Substitutions in an antibody Fv designed against a Phyllobacterium DUF982 domain-containing protein

Target sequence: MRRLRFESVTVETRHVGRYRVIASVDAAADFLAHDWPTEKGPIHLRARIACLDALENALSADEAREAFIEAAKESGILIRDDR

Starting Fv, with heavy chain (HC) and light chain (LC) each numbered sequentially: VH: QVQLVQSGAEVKKPGSSVKVSCKASGGSLSNAAIGWVRQAPGQGLEWVGSVLSILDFTNYARKFQGRVTITADKSSNIAYMELTSLRFEDTAVYYCARGGEYERSGNDIWFRPELPVWGQGTTVTVSS VL: QSALTQPPSASGSPGQSVTISCTGTYNNNIDLNTVSWYQQHAGKVPKLMIFEVNKRPSGVPDRFSGSKSGNTASLTVSGLQAEDEADYYCSSVKRMQPPGVFGGGTKLTVL

Folding the sequences together gives this model.
């Protein structure tokens, strides 16, 4: 599963003070679907679609990462954007 | 047993800057959050900011945004708080404090928000 | 105003119980599951008494206890003793509004 890895993104989880390090499209998709800690907005949906497109090789891993970051910003959970 | 020792008292003029150090012994600064809390004479405790070194993440209370810089030097095990453009209202005792050690569970890192270990405090007096 | 509201004072006689409240304010992102309580005697460094609502650090007497209900956390000091006379602060972490916040403090007087 290394082909869909990207520079890590750290986000807040449902538990304040607990942070998740996300470094792959698979991990991002799973977090978007199952562990999102707040209200899901329109950018959250775009990020889910972007991750699915990347898993189908219709989008790059880095493009999915950027979509995930924008969703994290929308929900106010972005801690760290490692470039 | 972790201990925190802070730099000595400072007397500063308005408009100047102060940099307070906080040296840890008996444990690493990188294993926990380091918080900075101040207390003006006769007043309550007030958050200034914190650093979570393992995440390279620094947080400042809104009141101090733009005037404070909090850093940690892992090699020397010293944390710093620098406050610029000092005002008379910045006269206070400044404490550093260390959180509980973080836990890692899979891809999650859990920092303890409580502050079990406190430095002795550094008195900063802003006077003309 | 702090996002955590405490009464400015509380009092009790030796042997009684006193409860100090800590209430989150409007639409705040405060997670009271992270609430901690600090004791500060005059001229002294704050001391952690309670963390994660109701947990005591080693060395803190079991007559100090914590709880929460709704948007209010509480510190209860039972079997009140003269040395419990101090200022008490609650603190909690806000989601995405770090580093968190202290309540305004409560001066506990032992009568």
């Amino acid at each position: 599963m290394r082909r869909l890895r990207f520079e890590s993104v750290t986000v807040e989880t449902r538990h304040v003070g607990r942070y998740r390090v996300i470094a792959s499209v698979d991990a991002a998709a799973d977090f978007l679907a199952h562990d999102w800690p707040t209200e899901k907005g329109p950018i959250h949906l775009r990020a889910r679609i972007a991750c699915l497109d990347a898993l189908e090789n219709a989008l790059s891993a880095d493009e999915a990462r950027e979509a995930f970051i924008e969703a994290a910003k929308e929900s106010g959970i972005l801690i760290r954007d490692d470039r | 047993q972790v201990q925190l020792v802070q730099s000595g008292a400072e007397v500063k003029k308005p408009g100047s800057s102060v940099k307070v150090s906080c040296k840890a012994s008996g444990g690493s600064l990188s294993n926990a959050a380091i918080g900075w809390v101040r207390q003006a004479p006769g007043q309550g405790l007030e958050w200034v900011g914190s650093v979570l070194s393992i995440l390279d993440f620094t947080n400042y209370a809104r009141k101090f945004q733009g005037r404070v810089t909090i850093t940690a030097d892992k090699s020397s095990n010293i944390a710093y708080m620098e406050l610029t453009s000092l005002r008379f209202e910045d006269t206070a005792v400044y404490y550093c404090a260390r959180g509980g050690e973080y836990e890692r569970s899979g891809n999650d890192i859990w920092f303890r928000p409580e502050l079990p270990v406190w430095g002795q405090g550094t008195t900063v007096t802003v006077s003309s | 105003q702090s996002a955590l509201t405490q009464p400015p004072s509380a009092s009790g006689s030796p042997g009684q119980s006193v409860t100090i409240s800590c209430t989150g304010t409007y639409n705040n992102n405060i997670d009271l599951n992270t609430v901690s309580w600090y004791q500060q005697h005059a001229g002294k460094v704050p001391k952690l008494m309670i963390f994660e609502v109701n947990k005591r650090p080693s060395g803190v007497p079991d007559r100090f206890s914590g709880s929460k209900s709704g948007n209010t956390a509480s510190l209860t000091v039972s079997g009140l003793q003269a040395e419990d006379e101090a200022d008490y602060y609650c603190s909690s972490v806000k989601r995405m509004q770090p580093p968190g916040v202290f309540g305004g403090g409560t001066k506990l007087t032992v009568l």

All structures and effects described here were computed, and none was measured by experiment.

The first candidate combined HC Asp108Ile, LC Asp31Glu and LC Arg95Ser. HC Asp108 had lain against target Arg18 and formed a salt bridge with Arg20, and LC Asp31 had touched target Val16. LC Arg95 had paired with target Glu12, hydrogen-bonded to the backbone of Thr13 and Arg14, and rested against Arg14 and Val16. Scoring placed this candidate far below the starting design, which remained the incumbent. No reliable binding mode emerged. Removing salt bridges from both chains was a plausible cause, though the substitutions could not be judged separately.

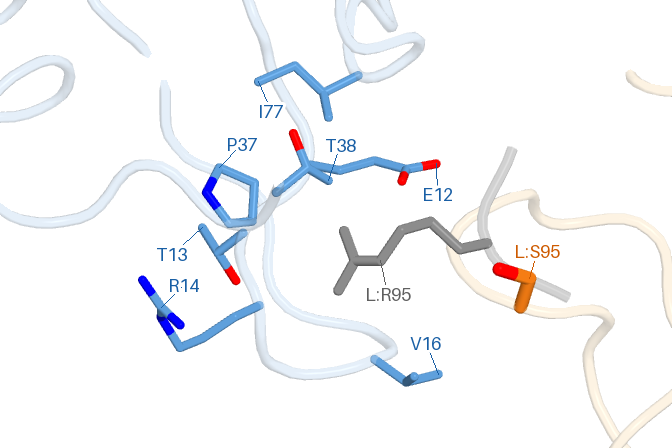
LC Arg95Ser near target Glu12, Thr13, Arg14 and Val16, with the old side chain in gray, the new one in orange and target residues in blue. Each close-up shows one of several predicted models, with close polar atoms joined by dashes; only those that persist from model to model count as bonds in the text.

The next candidate carried HC Asp108Leu, Ile109Asp and Trp110Leu, all in CDR-H3. Beside the Asp108 salt bridge, Ile109 had made a backbone-to-backbone hydrogen bond with target Tyr19, and Trp110 had leaned on target Arg18. The mutant was expected to bind far less avidly than the incumbent, and it could not be placed on the target with confidence. Exchanging charged and nonpolar side chains at neighboring positions may have spoiled the loop's match to the target strand.

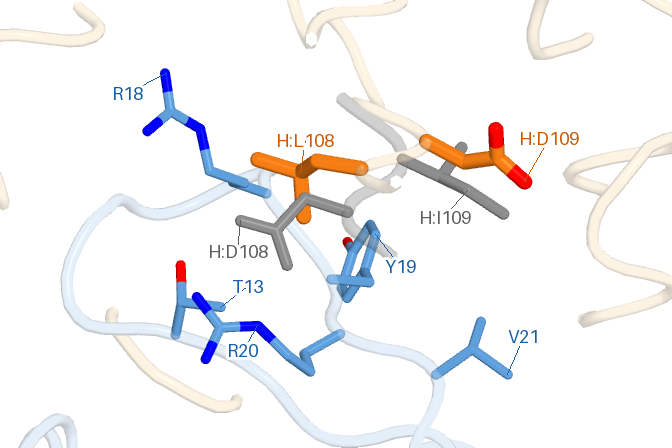
HC Asp108Leu and Ile109Asp, overlaid on the incumbent's pose, near target Arg18, Tyr19, Arg20 and Val21.

LC Pro98Arg replaced a CDR-L3 residue that had no consistent contact with the target. Predicted binding moved upward, and this candidate became the incumbent. The arginine made no lasting contact either, but the backbone of HC Ile54 gained a hydrogen bond to target Arg80, while LC Asp31 left target Val16. Removing proline may have let the loop settle differently, although the contacts offered no direct explanation.

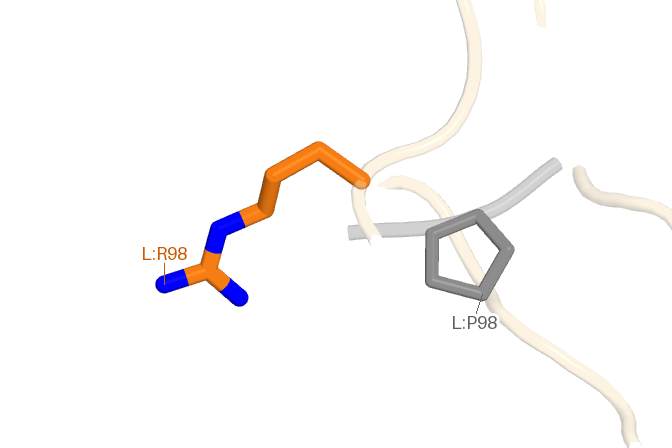
LC Pro98Arg, with no target residue close enough to be drawn.

HC Ile109Asp was then tried alone, at the residue whose backbone bonded to target Tyr19. Following this substitution, the Fv was predicted to bind much more weakly and had no dependable pose, so the incumbent stayed. Aspartate could in principle make the same backbone bond, which pointed to the side chain. Isoleucine favors an extended strand and suited the nonpolar surface of target Tyr19 and Val21, whereas a carboxylate would probably be costly to bury there.

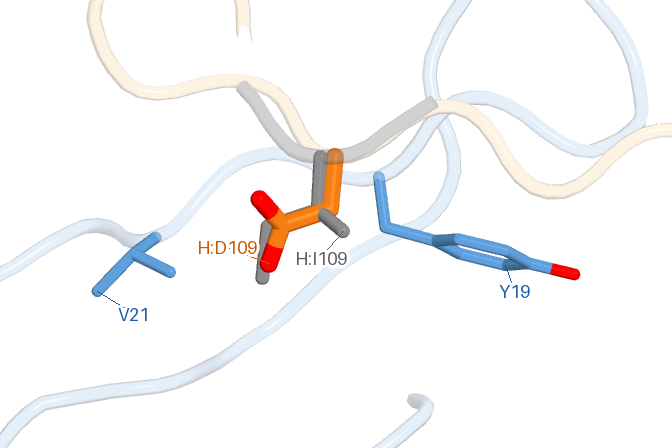
HC Ile109Asp beside target Tyr19 and Val21.

HC Asp108Leu, Ile109Asp and Trp110Leu were next combined on the LC Arg98 background. Here Asp108 had formed salt bridges with both target Arg18 and Arg20, Ile109 had kept its backbone bond, and Trp110 had touched target His15 and Arg18. The calculations put the candidate far below the incumbent, again without a trustworthy pose. Ile109Asp alone had done similar damage, so this result said little about the two leucines.

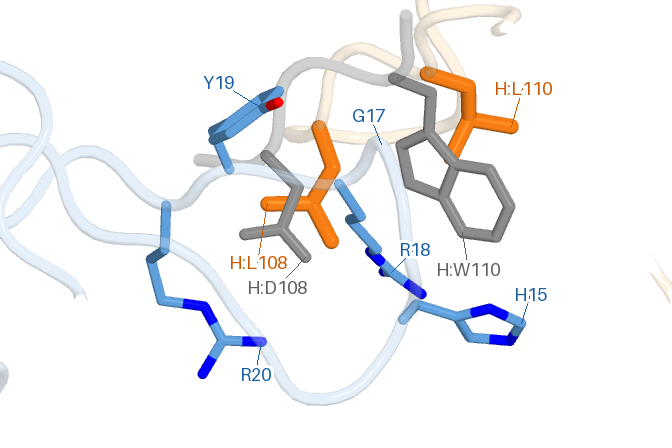
HC Asp108Leu and Trp110Leu, overlaid on the incumbent's pose, near target His15, Arg18, Tyr19 and Arg20.

HC Asp108Leu by itself replaced the carboxylate shared by target Arg18 and Arg20. This mutant was predicted to bind much less tightly than the incumbent and was dropped. Leucine still rested against Arg20, and LC Asp31 returned to target Val16, but the salt bridges were gone. A side chain of similar size evidently could not do the job without polar groups to meet the arginines.

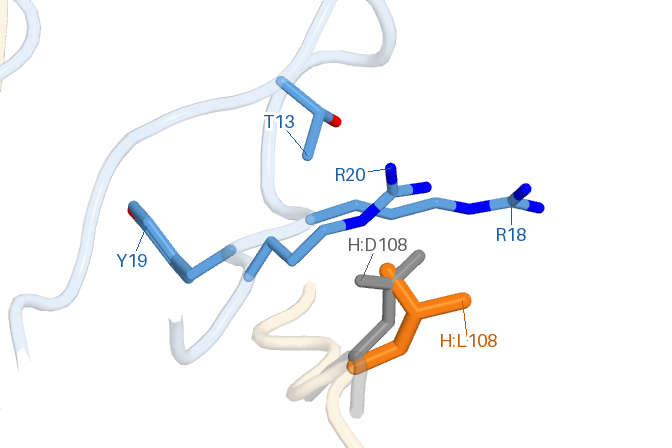
HC Asp108Leu facing target Arg18, Tyr19 and Arg20.

LC Thr34Leu altered a CDR-L1 residue that made no regular target contact in the incumbent. Computed binding showed no clear movement, and threonine was retained. Leucine only grazed target Val16, while LC Arg95 picked up contacts with target Glu12 and Thr38. The larger side chain probably buried too little additional surface to matter.

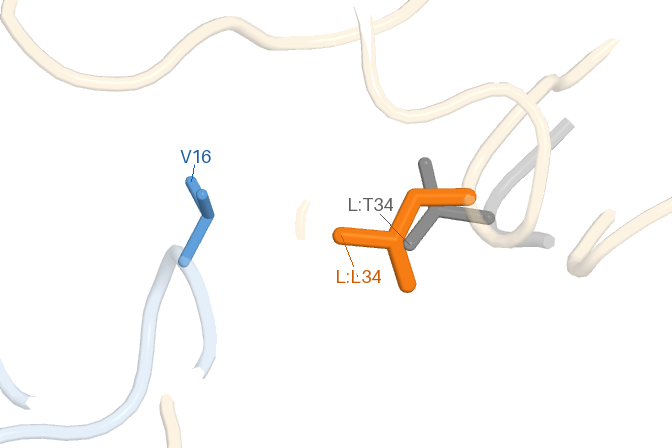
LC Thr34Leu near target Val16.

HC Ser105Phe, Asp108Lys and Phe111Tyr came together. Ser105 had brushed target Arg18, Asp108 had bridged Arg18 and Arg20, and Phe111 had lain against target Tyr19 while bonding to Gly17 through its backbone. With these substitutions, predicted binding was far weaker than the incumbent's, and the complex had no well-defined arrangement. A lysine facing two arginines was likely to be repelled, but either new aromatic side chain could also have contributed.

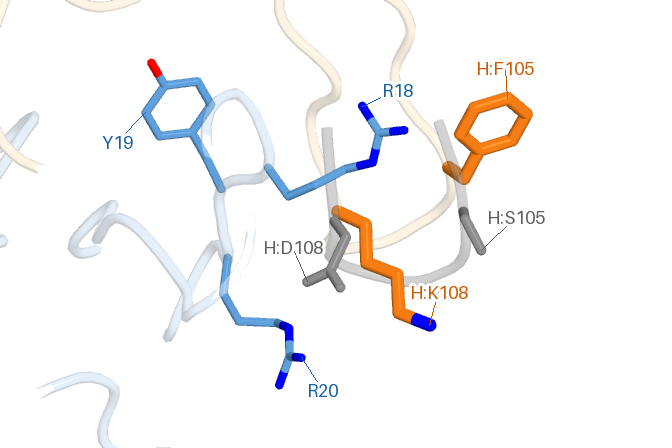
HC Asp108Lys and Ser105Phe near target Arg18, Tyr19 and Arg20.

Another candidate joined HC Trp110Leu and Phe111Ile with LC Asn28Thr. Trp110 had touched target His15 and Arg18, Phe111 had engaged Gly17 and Tyr19, and Asn28 had made no persistent contact. Scoring placed it above the incumbent, and all three substitutions were carried forward. Leu110 kept the contact with Arg18, Ile111 preserved both interactions of the phenylalanine, and Thr28 stayed clear of the target. LC Asp31 and Thr34 closed on target Val16 as LC Arg95 left it, while HC Leu52 lost target Tyr19 and HC Leu55 lost target Thr10. Smaller side chains may have let the loops seat better, but no single substitution could be credited.

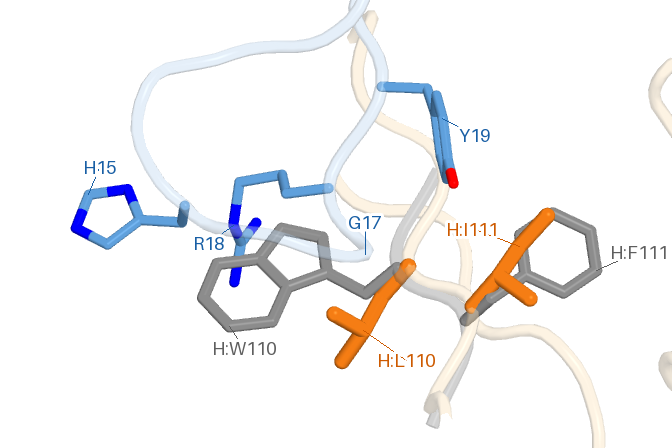
HC Trp110Leu and Phe111Ile beside target His15, Gly17, Arg18 and Tyr19.

HC Ser105Thr, Asp108Asn and Ile111Val changed the residues that had, respectively, skimmed target Arg18, paired with Arg18 and Arg20, and met Gly17 and Tyr19. The mutant was expected to bind about as well as the incumbent and was not adopted. Thr105 had no stable contact, Asn108 hydrogen-bonded to Arg20, Val111 behaved like isoleucine, and HC Asn107 gained a contact with target Val21. At least in this combination, a neutral polar group appeared able to stand in for the charge at HC 108.

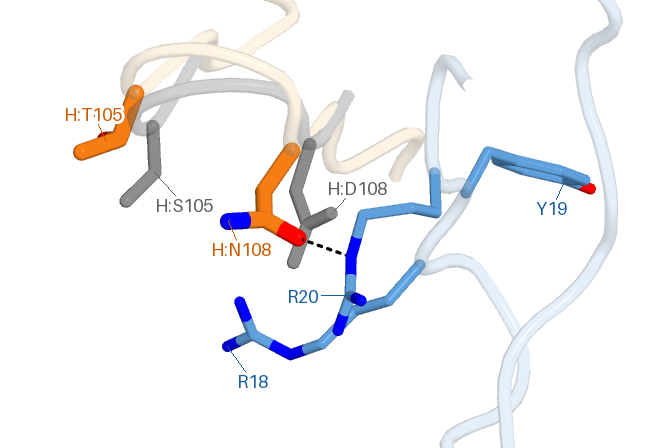
HC Asp108Asn and Ser105Thr near target Arg18, Tyr19 and Arg20.

LC Asn33Asp placed a charge at a CDR-L1 position with no sustained target contact. Predicted binding stayed level, leaving the incumbent in place. The aspartate also stayed away from the target, so its charge presumably found nothing there to attract or repel.

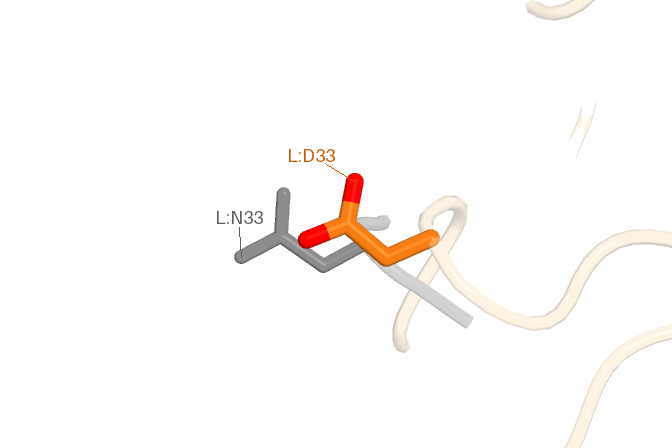
LC Asn33Asp, with no target residue within drawing range.

HC Asp108Leu was retried in the incumbent carrying HC Leu110 and Ile111, where the aspartate still paired with target Arg18 and Arg20. Following the substitution, modelled binding was far weaker, and aspartate was kept. Leucine made only glancing contact with target Thr13, Arg18, Tyr19 and Arg20. The comparison with asparagine suggested that losing all polar bonding mattered more than losing the charge alone.

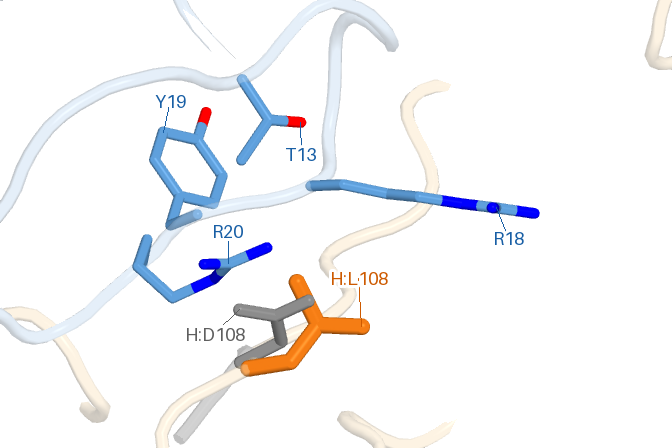
HC Asp108Leu among target Thr13, Arg18, Tyr19 and Arg20.

LC Arg98Asp reversed the charge of a residue that had not held any target contact. The calculations ranked this candidate above the incumbent, which it replaced. Asp98 had no steady partner on the target either, although LC Arg95 now packed against target Glu12. Since arginine had itself improved on proline, a simple charge preference did not explain both results, and the effect was probably indirect.

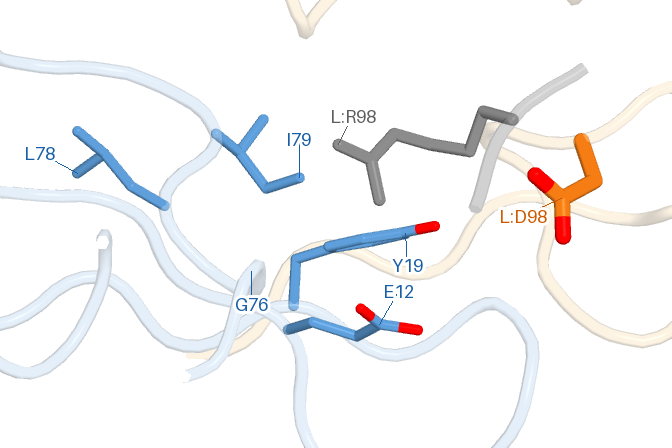
LC Arg98Asp with target Glu12, Tyr19, Gly76, Leu78 and Ile79.

HC Ile111Tyr changed the residue that lay against target Tyr19 and bonded to the Gly17 backbone. The mutant was predicted to bind far less avidly than the incumbent and was set aside. Tyrosine kept those interactions and also pressed against Gly17, and HC Asp56 gained contact with target Arg80. However, HC Ile109 came off target Val21, and LC Gln97 lost its hydrogen bond to Tyr19. Because phenylalanine had been accommodated earlier, the hydroxyl's added length and polarity seemed a likelier problem than the ring alone.

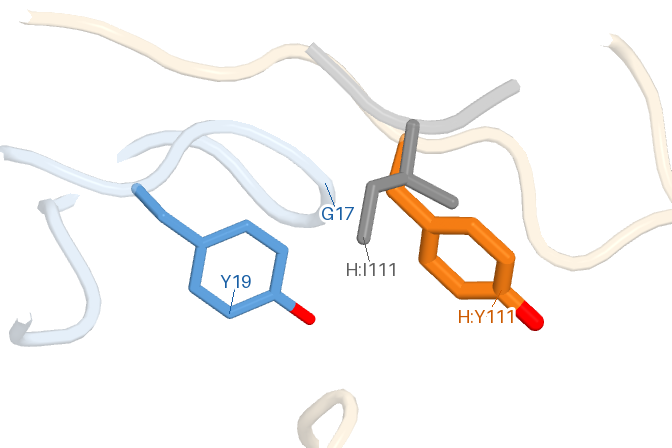
HC Ile111Tyr beside target Gly17 and Tyr19.

HC Asp108Leu was also tested on the LC Asp98 background, where Asp108 had touched target Tyr19 as well as bridging Arg18 and Arg20. Predicted binding moved sharply downward, and the incumbent stood. Leucine touched only Arg20. HC Leu110 lost target Arg18, LC Arg95 no longer packed against Glu12, and LC Gln97 lost its bond to Tyr19. New contacts of HC Asp56, Phe57 and Asn107 with target Arg80, Ile79 and Val21, respectively, apparently could not make up for the missing polar anchor.

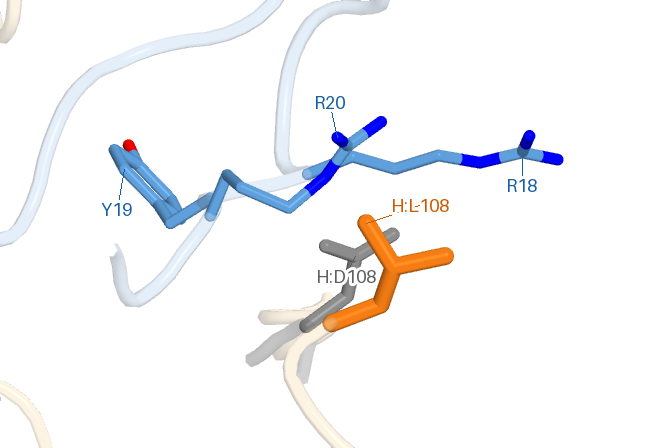
HC Asp108Leu next to target Arg18, Tyr19 and Arg20.

The best design overall was the incumbent carrying HC Trp110Leu, HC Phe111Ile, LC Asn28Thr and LC Pro98Asp. It was predicted to bind far better than the starting Fv, with a confidently modelled interface.

Its sequence: VH: QVQLVQSGAEVKKPGSSVKVSCKASGGSLSNAAIGWVRQAPGQGLEWVGSVLSILDFTNYARKFQGRVTITADKSSNIAYMELTSLRFEDTAVYYCARGGEYERSGNDILIRPELPVWGQGTTVTVSS VL: QSALTQPPSASGSPGQSVTISCTGTYNTNIDLNTVSWYQQHAGKVPKLMIFEVNKRPSGVPDRFSGSKSGNTASLTVSGLQAEDEADYYCSSVKRMQDPGVFGGGTKLTVL

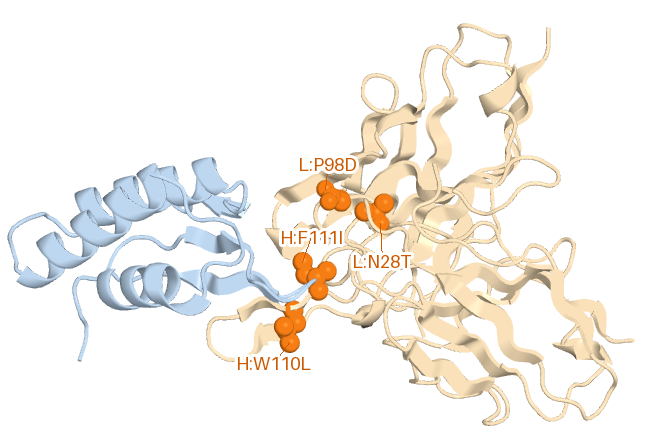
The whole final complex, with the target in pale blue, the Fv in pale orange and side chains that differ from the start as orange spheres.

The predictions favored a CDR-H3 running alongside the target, with HC Asn107, Ile109 and Ile111 making backbone bonds to target Val21, Tyr19 and Gly17. HC 108 needed a polar partner for target Arg18 and Arg20, with aspartate best supported and asparagine tolerated in one combination. Nonpolar side chains suited HC 109 to 111: isoleucine at 109, leucine as a sufficient replacement for tryptophan at 110, and isoleucine or valine at 111. Around this core, LC Arg95 and Gln97 bonded to target Glu12, LC Asp31 and Thr34 covered Val16, and HC Ile54 and Leu55 reached Arg80 and Ile79, though these roles rested mainly on modelled contacts. Aspartate was preferred at LC 98 for reasons that remained unclear. The predictions argued against leucine at HC 108, aspartate at HC 109 and tyrosine at HC 111, and, less conclusively, against isoleucine or lysine at HC 108.